# Substitutions in a minibinder against a CAT RNA binding domain-containing protein

The target is a CAT RNA binding domain-containing protein from Corynebacterium.

Target sequence: MKIVRVLNNNVVLATRDDGGEVVLTGWGLGFGKKAGQPVDKSKVKQVFVPEHGRNVDNMGSLLASLDLDYVDLATNLVDGVAGALIPHPESATVIALADHIQMSIKGRA

Starting binder: SKEAELMAALILFYRVAEKFVDKFLKAKRAAAGDDDDDDDDEDRERKRRLLRALVEFYLDQLAKAQ

In silico complex, binder last:
């Protein structure tokens, strides 16, 4: 995978070898990196694939605004309840939950 | 009844969410190196805030499915 754009130290927009665009998250994943460089796969925590035809840049901007600890909590919970409790979860489901957690916790303080 | 089914789904979600919140808070404590600061009131409040946020999210998901 190669970096298309570094959004912050922990979030990058990348292309897979097949040309598909994804948003990658991970601690320090974007630090000291530039477009065109290979992704440090050892630092990738999560891969967010946009729905077909969706704007990957908007998804990346949302993820870049979020605390990765909340993104990790949201990912693990949604994975744990996928199917019966939350049917057909998408990347947007995880991002919306992470954003809600962050706004509920940090936005009140 | 539909009310009973929704309540059962909410209870199950809460139990699952509580497990992930407990794990999350344990990992945050370990990362901070604060392994003897067991202030039960502070931990309970953090847990309550997280669980409230998760339940609110799930209730919104259920409302959209109606």
């Amino acid at each position: 995978m190669k970096i298309v754009r570094v959004l912050n130290n922990n979030v990058v927009l990348a292309t897979r070898d097949d040309g598909g665009e994804v948003v990658l998250t991970g601690w320090g994943l974007g630090f000291g990196k530039k477009a065109g460089q290979p992704v440090d796969k050892s630092k990738v925590k999560q891969v967010f694939v946009p729905e077909h035809g969706r704007n990957v840049d908007n998804m990346g901007s949302l993820l870049a605004s979020l605390d990765l600890d909340y993104v990790d909590l949201a990912t693990n919970l949604v994975d744990g309840v996928a199917g019966a409790l939350i049917p057909h979860p998408e990347s947007a489901t995880v991002i919306a939950l992470a954003d809600h957690i962050q706004m509920s916790i940090k936005g009140r303080a | 009844s539909k009310e009973a089914e929704l309540m059962a789904a909410l209870i199950l979600f809460y139990r699952v969410a509580e497990k992930f919140v407990d794990k999350f808070l344990k990992a945050k404590r370990a990362a901070a190196g604060d392994d003897d600061d067991d202030d039960d009131d502070e931990d309970r409040e953090r847990k309550r805030r997280l669980l409230r946020a998760l339940v609110e999210f799930y209730l919104d998901q259920l409302a959209k499915a109606q």

All structures and binding effects here are computed, and none is measured.

## Design 1: Phe57Trp

Problem: The starting binder is the first reference. Its Phe57, on helix 2, lies against target Thr93, Ala96, Leu97 and His100. What does tryptophan do here?

Solution: Computed binding goes up, and this design becomes the reference. Trp57 trades target Ala96 for Ile86 and keeps the other contacts. Its larger ring probably covers this largely nonpolar patch better.

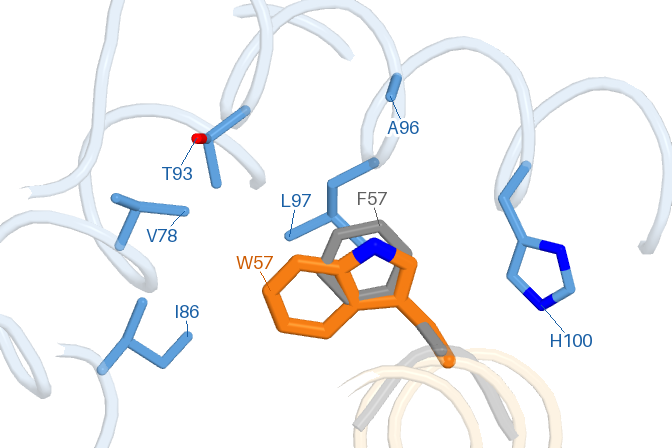
Phe57Trp, old side chain gray and new orange, with target residues including Ile86, Leu97 and His100 in blue. Throughout, dashed lines are the polar contacts of just the one model drawn; a bond that most other predictions lack is treated as absent in the text.

## Design 2: Phe24Arg, Trp57Phe

Problem: Binder Phe24, on helix 1, contacts target Asp69, Tyr70 and Leu73, while Trp57 reaches Ile86. What follows from arginine at 24 and phenylalanine at 57?

Solution: The calculation strongly disfavors the pair and finds no reliable binding arrangement. Arginine could pair with target Asp69, but may cover Tyr70 and Leu73 poorly. The reversal at 57 probably costs something too.

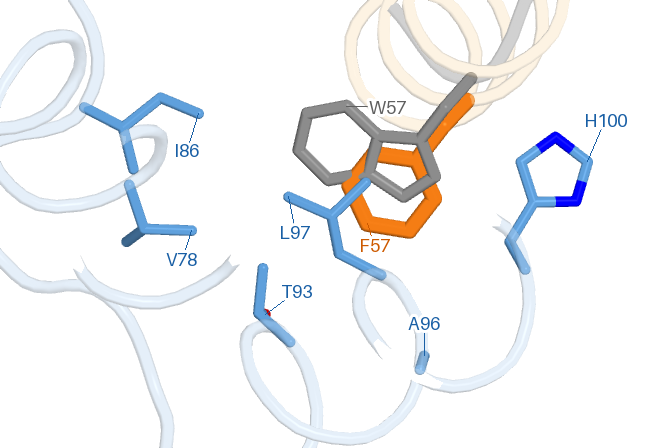
Trp57Phe near target Ile86, Thr93, Leu97 and His100.

## Design 3: Ala17Lys, Phe24Met, Tyr58Val

Problem: Binder Ala17 grazes target Leu77, and Phe24 covers Tyr70 and Leu73. Binder Tyr58 touches target Leu85 and Ile86 and hydrogen-bonds to the Leu85 backbone. How do lysine, methionine and valine compare?

Solution: Computed binding falls sharply, and the binder's placement is uncertain. Losing both rings and the tyrosine hydroxyl could matter, as could putting charge beside a leucine.

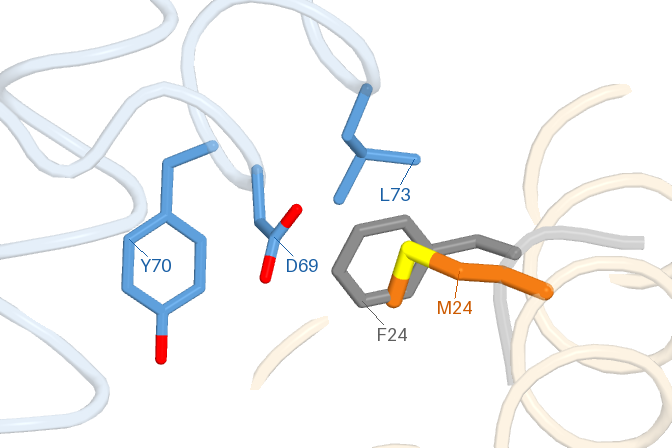
Phe24Met beside target Asp69, Tyr70 and Leu73.

## Design 4: Phe20Asn, Phe24Trp

Problem: On binder helix 1, Phe20 meets target Asn76, Leu77 and Gly80, and Phe24 meets Asp69, Tyr70 and Leu73. What if the first shrinks and the second grows?

Solution: The calculation favors this design, making it the reference. Trp24 keeps the old contacts and adds a hydrogen bond to the target's Asp69 backbone. Asn20 touches only Leu77, while binder Val16 gains target Gly80. The new bond may help, though neither substitution is tested alone.

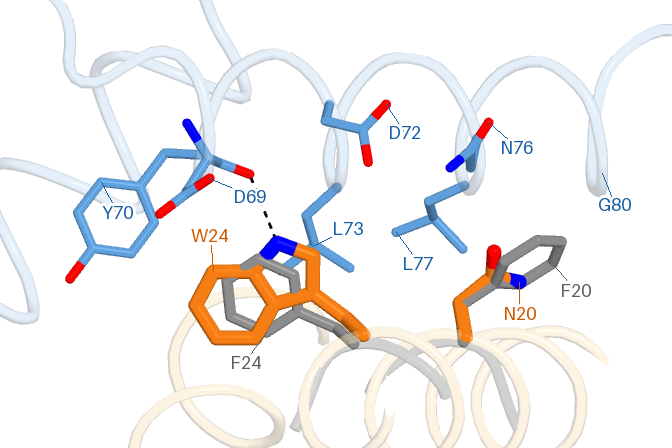
Phe24Trp and Phe20Asn along target Asp69, Tyr70, Leu73 and Leu77.

## Design 5: Leu12Tyr, Phe13Tyr, Arg49Trp

Problem: Binder Leu12 touches target Leu85, and Phe13 touches Leu77 and Val81. Binder Arg49 rests against target Ile105 and hydrogen-bonds to its backbone. How do these aromatic replacements fare?

Solution: Computed binding goes down. Tyr12 keeps target Leu85, Tyr13 trades Val81 for Leu85, and Trp49 leaves Ile105 for Arg108. The lost backbone bond and the shift away from Val81 are plausible costs.

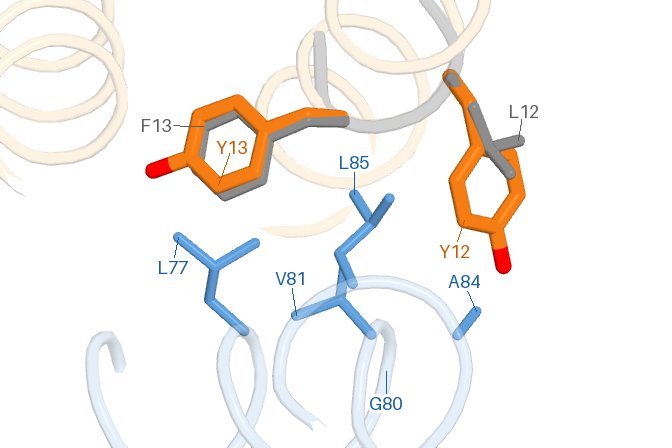
Phe13Tyr and Leu12Tyr near target Leu77, Val81 and Leu85.

## Design 6: Phe13Lys, Tyr58Asn

Problem: Binder Phe13 contacts target Leu77 and Val81, and binder Tyr58 contacts Leu85 and Ile86. What happens with polar side chains at both positions?

Solution: The pair is heavily disfavored by the calculation, with no dependable complex emerging. Lysine and asparagine probably shield these hydrophobic target residues less well than rings do.

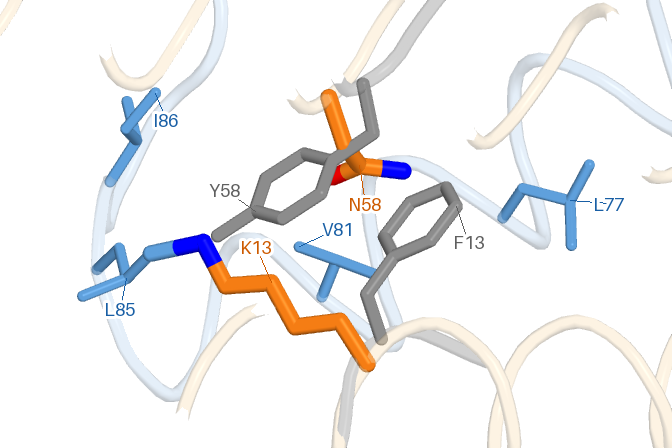
Phe13Lys and Tyr58Asn with target Leu77, Val81, Leu85 and Ile86.

## Design 7: Leu54Ile

Problem: Leu54, on binder helix 2, meets target Leu77, Leu97 and Ile101. Does moving its branch point matter?

Solution: Computed binding is about level, so the reference stays. Ile54 keeps target Leu77 and Ile101 but loses Leu97. Binder Ala17 gains Leu77, while Tyr58 no longer rests on Leu85. Similar size and hydrophobicity likely make the isomers interchangeable here.

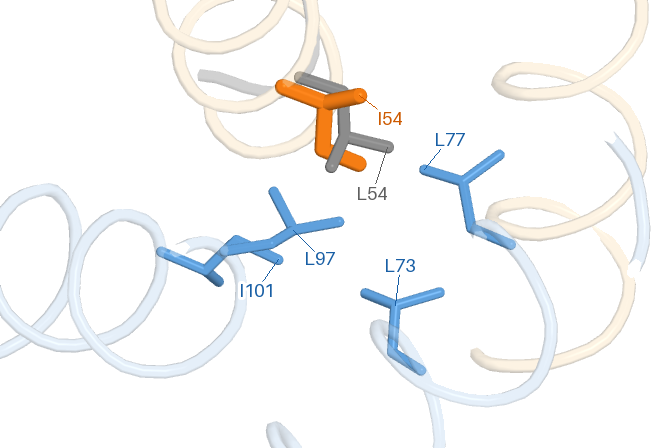
Leu54Ile among target Leu73, Leu77, Leu97 and Ile101.

## Design 8: Phe13Tyr, Glu56Ala

Problem: Binder Phe13 lies against target Leu77 and Val81, and Glu56 only brushes target His100. What comes of adding a hydroxyl to one and trimming the other?

Solution: Computed binding drops steeply, and no trustworthy structure results. The hydroxyl may suit this nonpolar patch poorly, but Glu56 could also matter more than its light contact suggests.

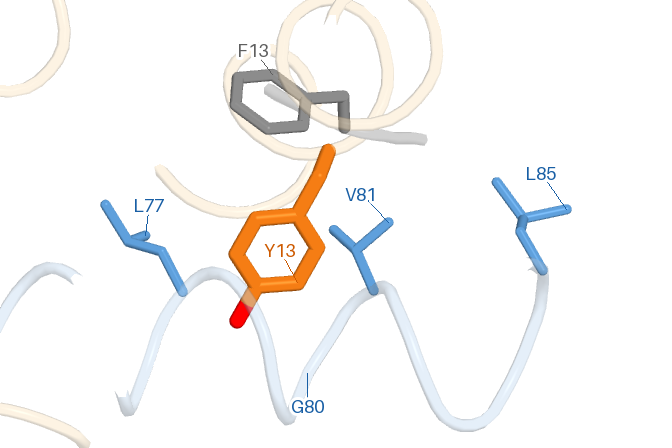
Phe13Tyr near target Leu77, Val81 and Leu85.

## Design 9: Ala9Lys, Arg46Leu, Leu54Ile

Problem: Binder Ala9, on helix 1, grazes target Leu85, while Arg46, on helix 2, has no steady partner. Binder Leu54 touches target Leu77, Leu97 and Ile101. How does this combination compare?

Solution: Computed binding rises, and all three substitutions enter the reference. Lys9 rests against target Leu85, presumably through its hydrocarbon stem, and Leu46 reaches Ile105. Ile54 again loses Leu97. Since Leu54Ile alone changes little, the gain probably comes from position 9, 46 or both.

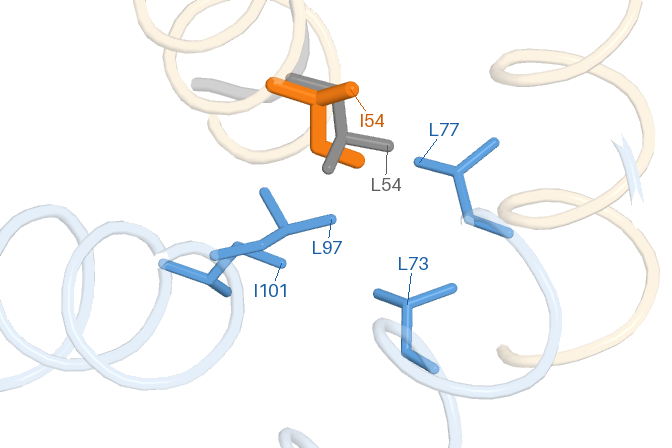
Leu54Ile with target Leu77, Leu97 and Ile101.

## Design 10: Lys9Arg, Trp24Phe, Trp57Phe

Problem: Binder Lys9 touches target Leu85, Trp24 bonds to the Asp69 backbone, and Trp57 reaches Ile86. What is the effect of swapping each for a chemical relative?

Solution: The calculation disfavors this design by a wide margin. Arg9 only skims target Leu85, Phe24 lacks the hydrogen bond, and Phe57 trades Ile86 for Ala96. Tryptophan's reach and ring NH, both missing in phenylalanine, may explain much of this.

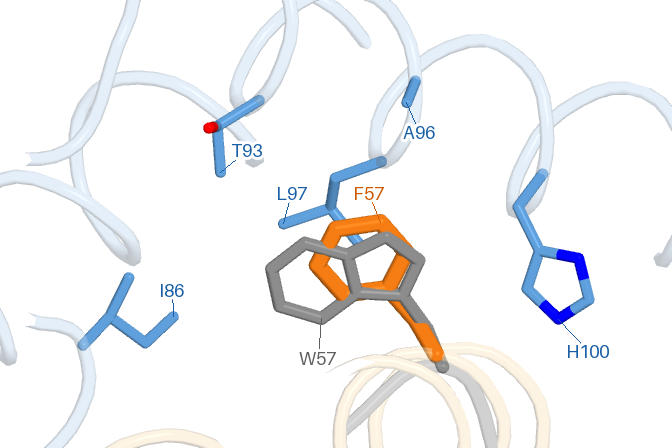
Trp57Phe beside target Ile86, Ala96, Leu97 and His100.

## Design 11: Val16Met, Asn20Lys, Leu46His

Problem: Binder Val16 contacts target Gly80 and Val81, Asn20 contacts Leu77, and Leu46 contacts Ile105. What do methionine, lysine and histidine bring?

Solution: Computed binding declines. Met16 loses target Gly80, Lys20 keeps Leu77, and His46 makes only faint contact with Tyr70 and Ile105. Binder Ala17 also loses Leu77. Looser nonpolar packing is a likely cause.

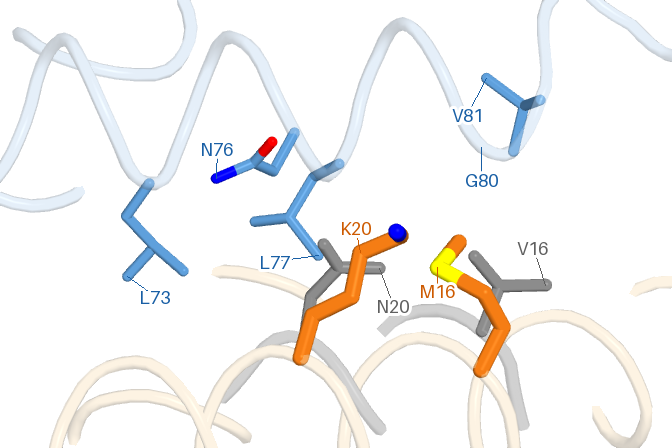
Asn20Lys and Val16Met facing target Leu77, Gly80 and Val81.

## Design 12: Trp57Ser

Problem: Binder Trp57 spans target Ile86, Thr93, Leu97 and His100. How does a small polar residue perform there?

Solution: Computed binding goes far down. Ser57 retains only target His100. Binder Glu56 gains a hydrogen bond to His100 and Ala53 reaches Ile101, but these apparently cannot replace the surface that the ring buries.

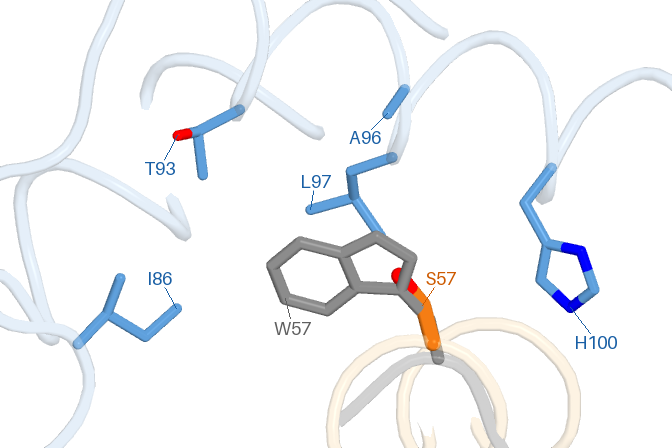
Trp57Ser with target Ile86, Thr93, Leu97 and His100.

## Design 13: Val16Leu, Lys28Leu

Problem: Binder Val16 sits against target Gly80 and Val81, and Lys28, on helix 1, forms a salt bridge with target Asp69. What does leucine do at both sites?

Solution: The calculation strongly disfavors it. Leu16 loses target Gly80, and Leu28 touches Asp69, Tyr70 and Leu73 without pairing charges. Binder Trp24 gains Leu77 and Val81, while Lys9, Ala17 and Asn20 lose contacts. This suggests that helix 1 shifts, through extra bulk, the missing salt bridge or both.

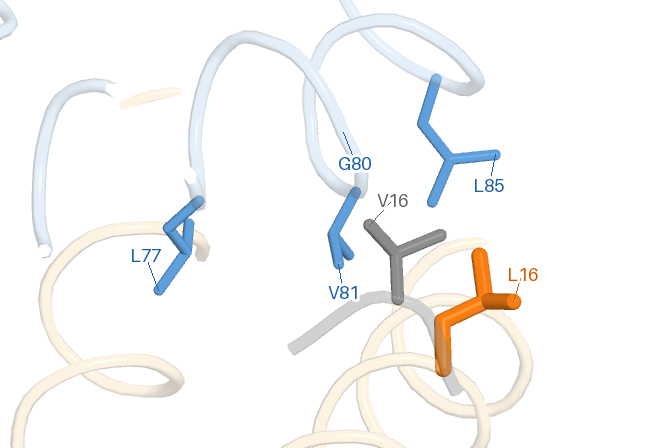
Val16Leu near target Leu77, Gly80 and Val81.

## Design 14: Phe13Asn

Problem: In the current reference, binder Phe13 touches target Val81. What happens when an amide replaces its ring?

Solution: A large fall in computed binding follows. Asn13 keeps target Val81 and hydrogen-bonds to its backbone, but binder Lys9 and Leu12 lose Leu85, and Ala17 loses Leu77. The nonpolar ring seems to help seat its neighbors, consistent with the setbacks in designs carrying tyrosine or lysine here.

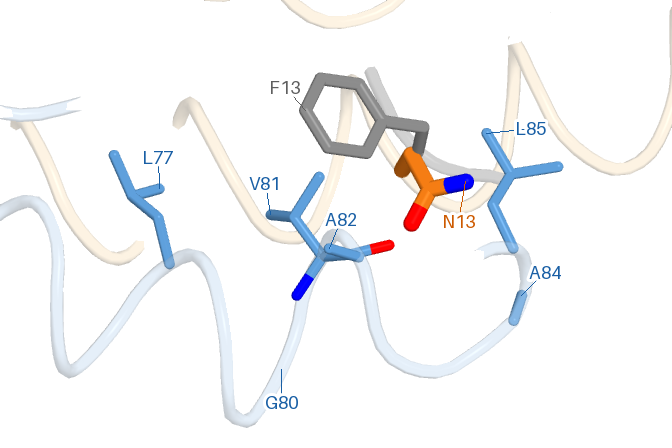
Phe13Asn beside target Leu77, Val81 and Leu85.

## Design 15: Val16Ala, Ala17Lys

Problem: Binder Val16 meets target Gly80 and Val81, and Ala17 meets Leu77. What if the first is shortened and the second lengthened and charged?

Solution: This pair is strongly disfavored by the calculation. Ala16 only brushes target Leu77 and Val81, and Lys17 grazes Leu77. Binder Tyr58 loses target Ile86 and its bond to Leu85. Alanine may underfill its site, while lysine may disturb the fit of both helices.

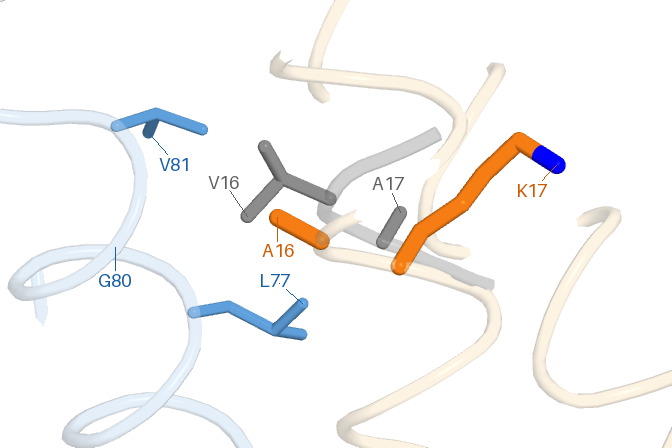
Val16Ala and Ala17Lys opposite target Leu77, Gly80 and Val81.

## Design 16: Asp40Thr

Problem: Asp40, on binder helix 2, has no lasting contact with the target. Does removing its charge matter?

Solution: Computed binding is essentially unchanged, and the reference stays. Thr40 also lacks a steady partner, probably because it lies away from the interface.

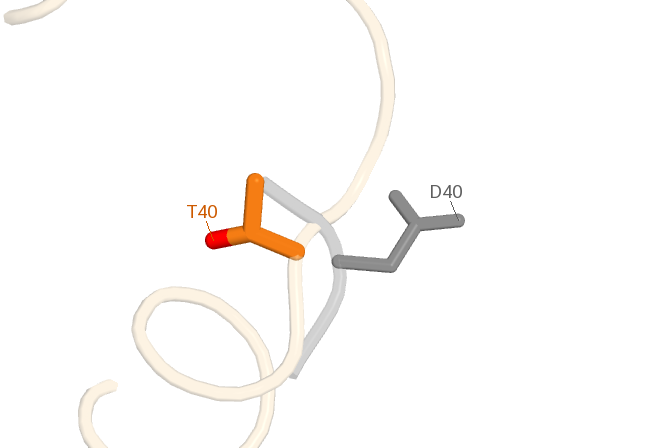
Asp40Thr, with no target residue close enough to be drawn.

## The final binder

Design 9 is the best overall, with computed binding far above the start and a confidently predicted interface. It carries Ala9Lys, Phe20Asn, Phe24Trp, Arg46Leu, Leu54Ile and Phe57Trp.

Final sequence: SKEAELMAKLILFYRVAEKNVDKWLKAKRAAAGDDDDDDDDEDRELKRRLLRAIVEWYLDQLAKAQ

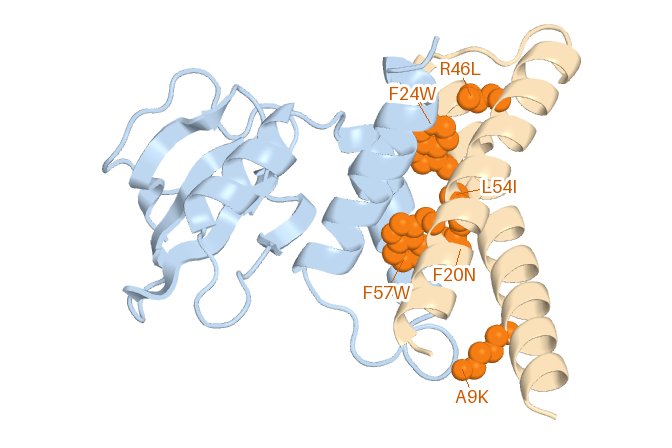
The final complex, target pale blue and binder pale orange, with side chains that differ from the start as orange spheres.

## What this target wants

The predictions favor broad nonpolar coverage by both binder helices. Single substitutions give the clearest evidence: tryptophan at binder 57, over target Ile86, Thr93, Leu97 and His100, and phenylalanine at 13, against Val81. Leucine and isoleucine serve about equally at binder 54.

Other preferences are inferred from combined substitutions. On binder helix 1, they are Lys9 and Leu12 against target Leu85, compact Val16 and Ala17 along Leu77 to Val81, and Asn20 together with Trp24. Trp24 bonds to the target's Asp69 backbone, while Lys28 pairs with its charge. On helix 2, binder Leu46 and Arg49 meet target Ile105, as does the untested Leu50, and Tyr58 meets Leu85 and Ile86. Both Arg49 and Tyr58 also supply hydrogen bonds to the target backbone.

The predictions argue against small polar residues at binder 13 or 57 and, less directly, against resizing 16, charging 17 or removing the salt bridge at 28. A new hydrogen bond is unlikely to repay the loss of a well-seated ring.